The target is a CPBP family intramembrane glutamic endopeptidase from Symbiobacterium terraclitae.

Target sequence: MDLFLQNGFSEEFLFRGALQTRLSQLLGDGWGLVLASLVFGIVHLGLNTKSLGGDYLAGLAASVVFQATSGLLFGLTFMRTRSLIAPTEVHIVRNMMF

Starting minibinder, the first parent: DNKIDKIIDKLEDAVDKQAKNIAKIKKSDDKKEVKKIAIEDLESIAEVYEDLIEDLEADPDESDDERAVRKALKANLKVAEAALKAVEAN

Predicted structure:
Amino acid sequence: MDLFLQNGFSEEFLFRGALQTRLSQLLGDGWGLVLASLVFGIVHLGLNTKSLGGDYLAGLAASVVFQATSGLLFGLTFMRTRSLIAPTEVHIVRNMMF
Amino acid sequence: DNKIDKIIDKLEDAVDKQAKNIAKIKKSDDKKEVKKIAIEDLESIAEVYEDLIEDLEADPDESDDERAVRKALKANLKVAEAALKAVEAN
Repeated sequence: MDLFLQNGFSEEFLFRGALQTRLSQLLGDGWGLVLASLVFGIVHLGLNTKSLGGDYLAGLAASVVFQATSGLLFGLTFMRTRSLIAPTEVHIVRNMMF
Repeated sequence: DNKIDKIIDKLEDAVDKQAKNIAKIKKSDDKKEVKKIAIEDLESIAEVYEDLIEDLEADPDESDDERAVRKALKANLKVAEAALKAVEAN
């Protein structure tokens, strides 16, 4: 539980607190959101390779897009609330569900 | 900003549906089944992105936050379409 909660908070601190915030300052909120969500998906490529079922390419493609969609959700909750609380809660709930 | 809240709700539902499809993929050893589920999942999420983009483009009073979200949806749609094409080609 503690490690699982720490992973969700640590990821949101990095991707929303640091990455999305800095990219938004440099490039505007639109590009901040785009890049933070897509980078989130790409970084999880290694995590997705261990359990991809009977078709590696198909499993990888679906998993990467799932992670990018998740990153978009988390990034939007960050933009909406201007706080790490909401995206962290949404992220941890999904981590516990799946 | 009701429109952003509605988009968040729809993305939550989409992510939850994607998670269920990923779980099915991970449990299957059947190459054809995994490919079929992945294609259906990618088609479904692309449709969600398209619908959300259309809703945002229909409103001429787009806020700065709504414009940021529309840009991100378009980028994610392109990635989903590319992923779908890659899976279909193999």

All structures and effects described here come from calculations on modelled interfaces, not from experiments.

The first mutant combines A19W and I22A in helix 1 and is predicted to bind more weakly. Binder Trp19 meets the same target residues as the alanine, Phe66 and Phe98, while Ala22 gives up the isoleucine's contacts with target Ala62, Ser63 and Phe66. Lost packing is a plausible cause, though the tryptophan's bulk may contribute.

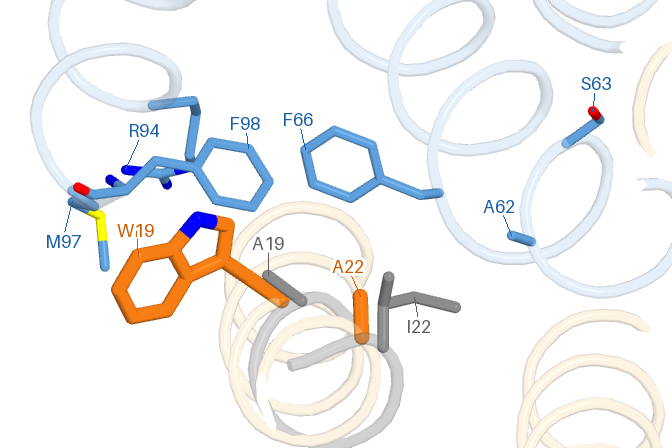
A19W and I22A near target Ala62, Ser63, Phe66 and Phe98, with old side chains gray, new ones orange and target residues blue. Throughout, dashed lines are the polar contacts of just the one model drawn; the description keeps to bonds found in a majority of the models.

L11E, also in helix 1, is predicted to impair binding severely. The parent's Leu11 rests against target Leu72 and Leu73, and with glutamate the binder cannot be placed reliably. Burying a charge among leucines is probably too costly.

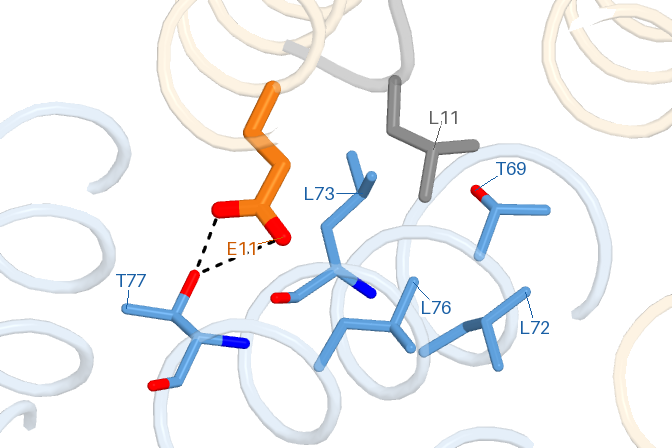
L11E beside target Leu72, Leu73 and Leu76.

With A19S and D29F, predicted affinity is about unchanged. Binder Ser19, nearly as small as alanine, keeps the contacts with target Phe66 and Phe98. The binder's loop residue Asp29 only grazes target Gly54, and phenylalanine there finds no lasting partner. Neither substitution is kept.

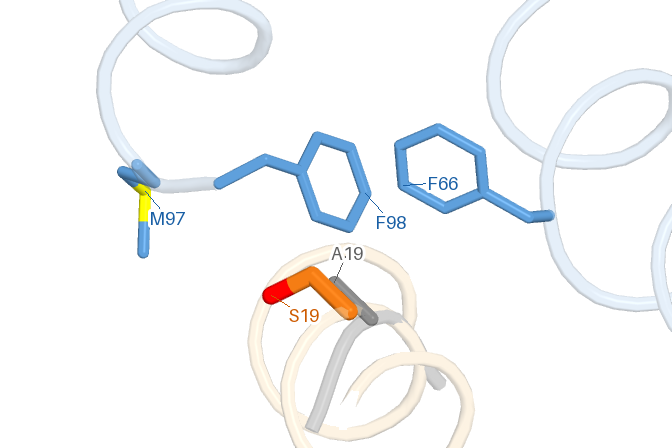
A19S with target Phe66, Met97 and Phe98.

The calculation strongly disfavors L11Y. The leucine's packing against target Leu72 and Leu73 gives way to a complex with no dependable arrangement. Tyrosine is uncharged, so its larger, flat ring or its hydroxyl may be what fits poorly.

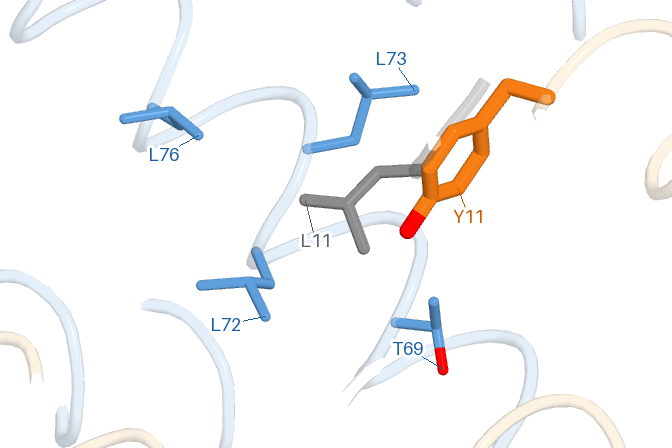
L11Y laid onto the parent's pose, beside target Thr69, Leu72, Leu73 and Leu76.

N90Q, at the binder's C-terminus, makes little difference to predicted binding. The longer amide stays against target Leu57 and adds a hydrogen bond to target Asp55. At a chain end, such a bond may merely replace one to water. The parent keeps Asn90.

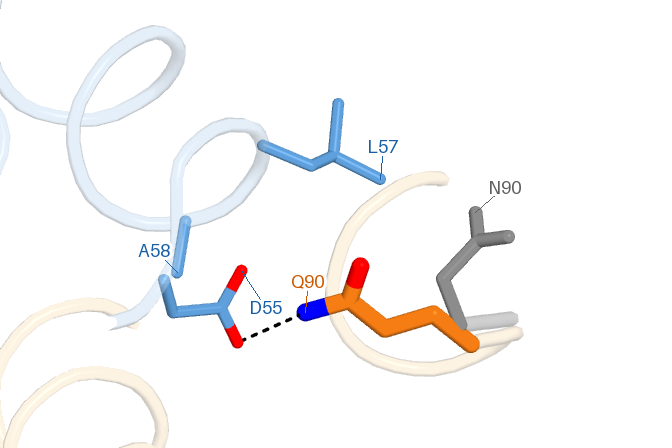
N90Q near target Asp55 and Leu57.

A86L, in helix 3, is predicted to improve binding. The alanine brushes target Leu57, and the leucine reaches both Leu57 and Leu60, still lightly. Binder Val79 also gains packing against target Val64, so the benefit may come from a snugger fit of the helix on this nonpolar surface. This mutant becomes the parent.

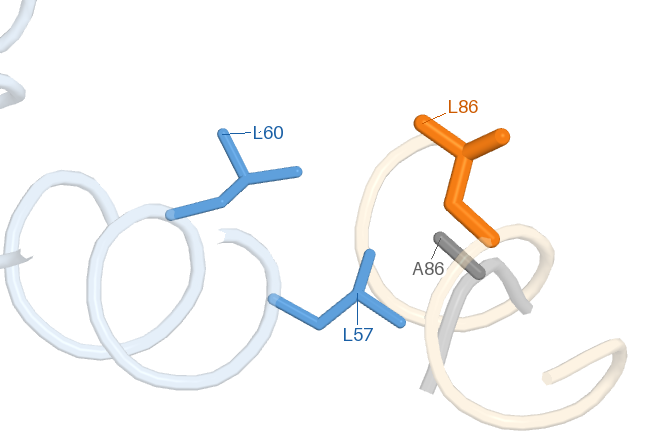
A86L beside target Leu57 and Leu60.

When Y49Q in helix 2 is paired with D65R in helix 3, predicted affinity decreases sharply. The parent's Tyr49 packs against target Thr69 and hydrogen-bonds to it, while its Asp65 lies on target Met79, near the like charge of target Asp29. The mutant has no trustworthy binding position. Loss of the aromatic ring could be responsible, but the arginine cannot be ruled out.

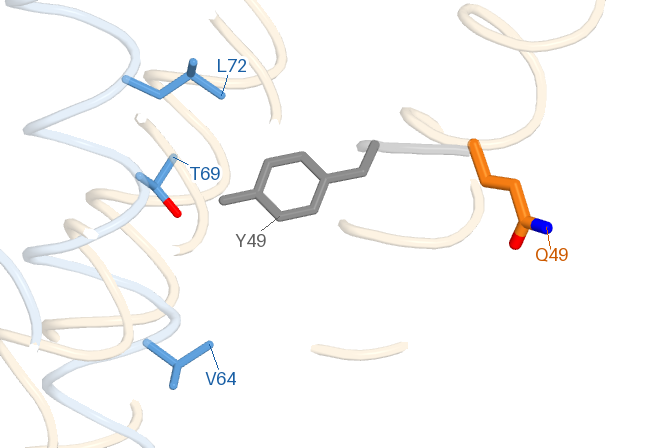
Y49Q laid onto the parent's pose, with target Val64, Thr69 and Leu72.

The single substitution D65E is neutral in the calculation. Binder Glu65 stays on target Met79 and trades the close approach to target Asp29 for a salt bridge with target Arg80. Binder Ile4 and Ile7 meanwhile lose contact with target Leu76, which might offset the better charge pairing. Asp65 stays in the parent.

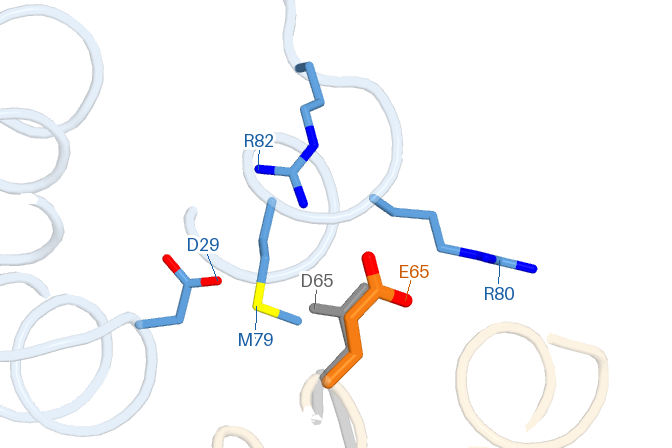
D65E among target Asp29, Met79 and Arg80.

The mutant carrying A19G and A23Q, both in helix 1, is predicted to bind more tightly. Binder Gly19 has only slight contact with target Phe66 and Phe98, where alanine packs against both, and binder Gln23 newly skims Phe98. These contacts do not readily explain the gain. Removing the methyl may give the rings room, but neither substitution is tested alone. Both pass into the new parent.

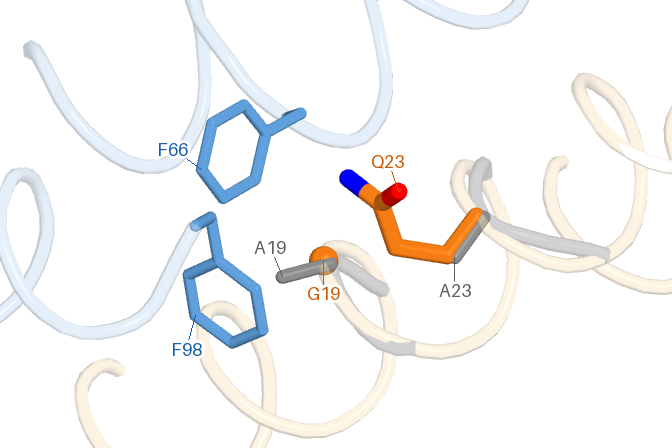
A19G and A23Q facing target Phe66 and Phe98.

D1V together with L11W is heavily disfavored by the calculation. The parent's N-terminal Asp1 hardly reaches target Arg80, whereas its Leu11 sits against target Leu72 and Leu73, and the mutant's placement is uncertain. Given the earlier results at position 11, the bulky tryptophan is the likelier cause.

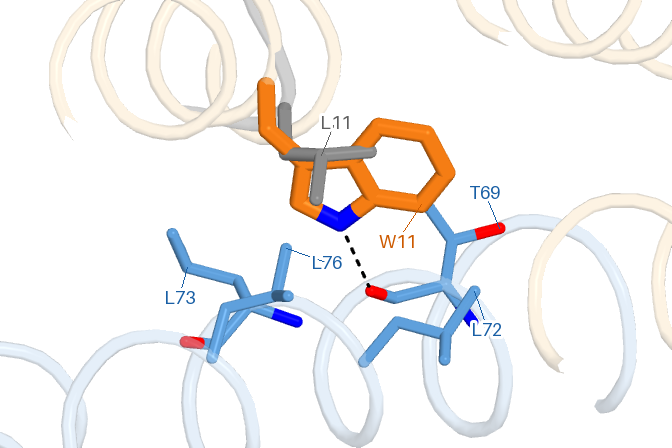
L11W near target Thr69, Leu72, Leu73 and Leu76.

I22K leaves predicted affinity roughly where it is. Binder Ile22 contacts target Ala62 in this parent, and lysine instead lies against target Phe66 and hydrogen-bonds to target Asn48. Its long carbon chain and polar tip seem to make an even exchange. The substitution is not carried forward.

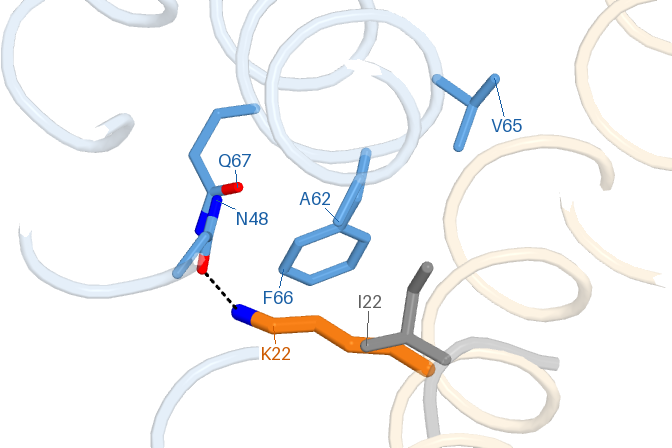
I22K with target Asn48, Ala62 and Phe66.

Combining I22F with I45R in helix 2 is predicted to impair binding greatly. Binder Phe22 exchanges target Ala62 for Asn48, Leu52, Ser63 and Phe66. Binder Arg45 keeps the isoleucine's contact with target Val65 but loses Thr69. Neighboring contacts shift too: binder Gln18 moves from target Val65 to Phe66 and Thr69, and binder Val15 leaves target Phe66 and Ser70. A charge against valine, a ring displacing helix 1, or both could be responsible.

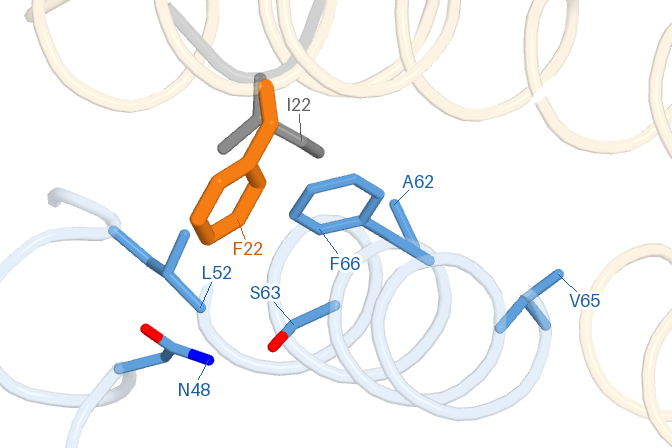
I22F among target Asn48, Leu52, Ser63 and Phe66.

D65E, now made in the parent containing Gly19 and Gln23, again has no clear effect on predicted binding and is set aside. The salt bridge to target Arg80 forms and the target Met79 contact remains, this time with no losses elsewhere. That suggests the charge pairing itself is worth little here.

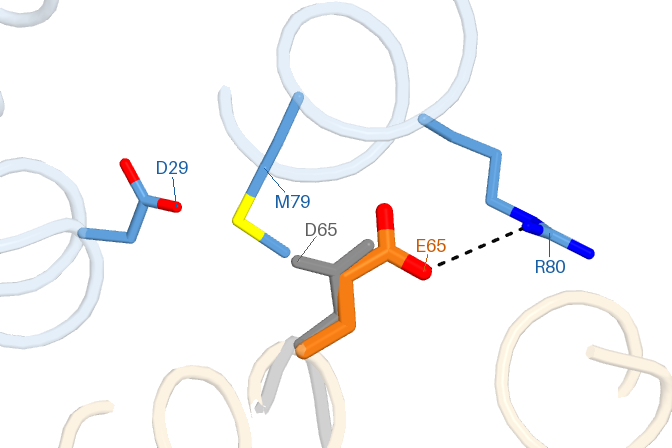
D65E beside target Asp29, Met79 and Arg80.

The L11H mutant is predicted to bind far more weakly. Histidine retains the contacts with target Leu72 and Leu73, adds Thr69 and Leu76, and hydrogen-bonds to the Thr69 backbone. However, binder Glu12 loses its salt bridge to target Arg94, and binder Leu42 and Ile45 come away from target Ala61 and Val65, respectively. A polar ring apparently fits this leucine patch only at the expense of the surrounding interface.

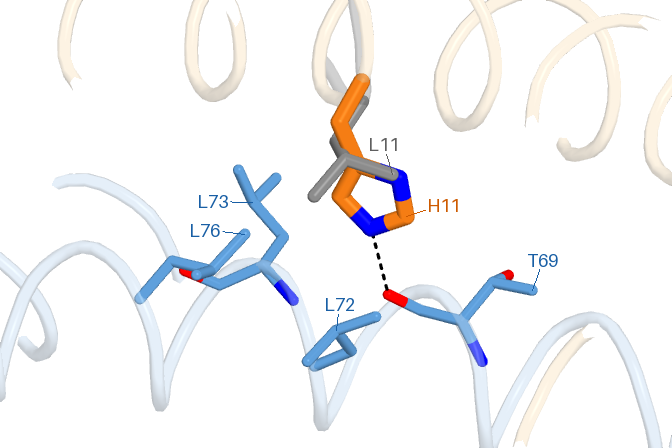
L11H with target Thr69, Leu72, Leu73 and Leu76.

With V15Y and G19W, a turn apart on helix 1, predicted affinity decreases steeply. Binder Val15 nestles among target Phe66, Thr69, Ser70 and Leu73. Tyrosine leaves Thr69 and Leu73, reaching target Arg94 and Phe98 and hydrogen-bonding to Asn95, while binder Trp19 presses on Phe66 and Phe98. Binder Ile8 loses target Arg80 and binder Ile45 loses target Val65, as though the added bulk props the helices away.

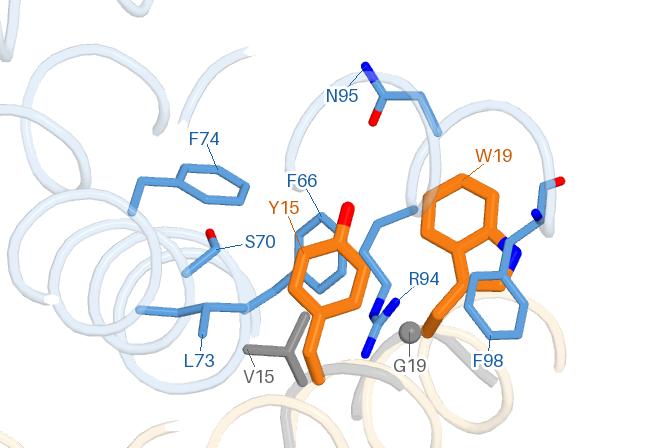
V15Y and G19W near target Phe66, Ser70, Arg94, Asn95 and Phe98.

N76Y, in helix 3, is strongly disfavored by the calculation. The parent's Asn76 hydrogen-bonds to target Ser37. Tyrosine bonds to the target backbone at Val34, Ser37 and Leu38 and packs against Ser37, Leu38, Ala68 and Leu72. Binder Asp16 gains target Met97, but binder Val79 loses target Leu38. Despite its added contacts, the ring is probably too large for a site that suits a compact amide.

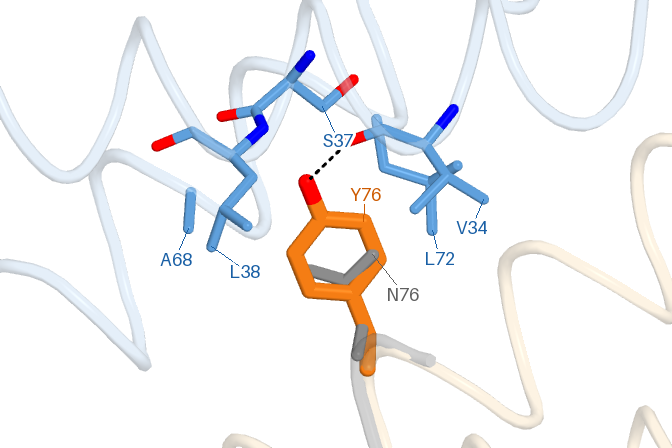
N76Y among target Val34, Ser37, Leu38, Ala68 and Leu72.

D5Q in helix 1 plus L42W in helix 2 gives a mutant predicted to bind much more weakly. Neutral Gln5 cannot keep the binder's salt bridge to target Arg80. Binder Leu42 spans target Ala61, Val64 and Val65, whereas tryptophan holds only Val65, and contacts along helices 1 and 3 rearrange. The lost charge pair and the altered packing cannot be separated as causes.

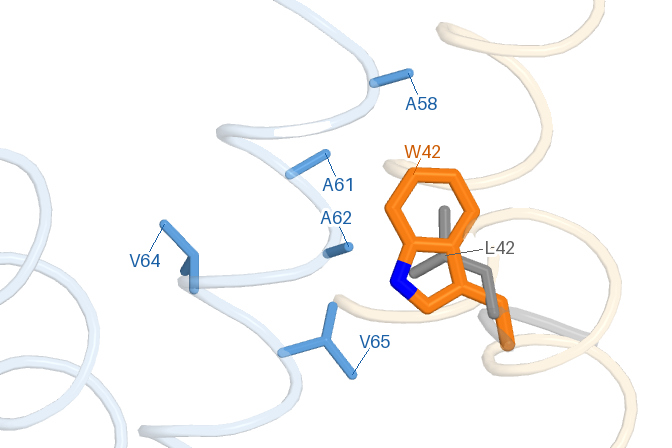
L42W beside target Ala61, Val64 and Val65.

The pair N21S and A68S is favored by the calculation. Binder position 21, in helix 1, makes no persistent target contact with either side chain. In helix 3, Ser68 keeps the alanine's contact with target Asp29 and adds a hydrogen bond to the backbone of target Gly30. Binder Gln18 also gains packing against target Phe66. The new bond is a plausible source of the gain, although N21S may act indirectly. Both substitutions are kept.

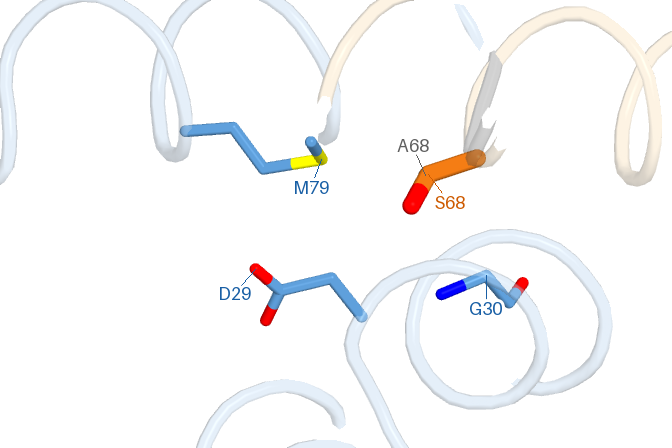
A68S near target Asp29, Gly30 and Met79.

The best design overall carries A19G, N21S, A23Q, A68S and A86L, and is predicted to bind far more tightly than the starting minibinder.

Final sequence: DNKIDKIIDKLEDAVDKQGKSIQKIKKSDDKKEVKKIAIEDLESIAEVYEDLIEDLEADPDESDDERSVRKALKANLKVAEAALKLVEAN

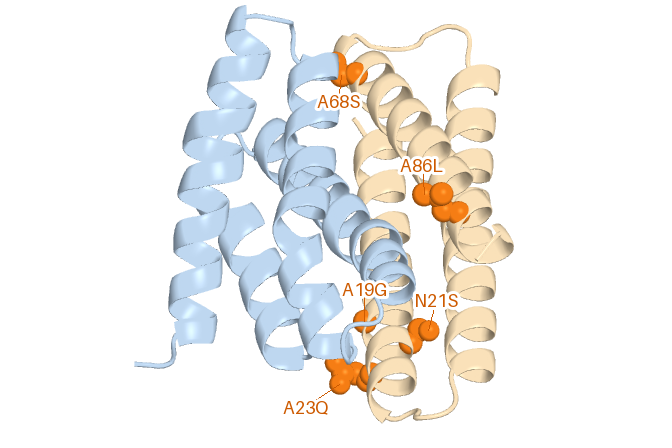
The whole final complex, with the target pale blue, the binder pale orange and side chains that differ from the start as orange spheres.

Against this target, the predictions favor an interface built on medium-sized aliphatic side chains. The clearest case is binder Leu11 on target Leu72 and Leu73, where charged and aromatic replacements fare very poorly. Binder Ile4, Ile7 and Ile8 cover target Leu76, binder Val15 meets target Phe66, Thr69 and Ser70, and binder Leu42 and Ile45 share target Val65. Polar contacts accompany this core: binder Asn76 with target Ser37, binder Tyr49 with target Thr69, binder Asp5 with target Arg80, and binder Glu12 and Asp16 with target Arg94. Of these binder positions, only 11 and 76 are tested by single substitutions.

The predicted gains come from modest changes around that core: leucine at binder position 86, glycine at 19 together with glutamine at 23, and serine at 68 together with serine at 21. Binder Lys22, Glu65 and Gln90 are tolerated without benefit. The calculations argue against putting charge into the nonpolar core, and disfavor every mutant with a new ring at binder position 11, 15, 19, 22, 42 or 76, though several of these carry a second substitution. Extra contacts at one position tend not to raise predicted affinity when they displace the packing around it.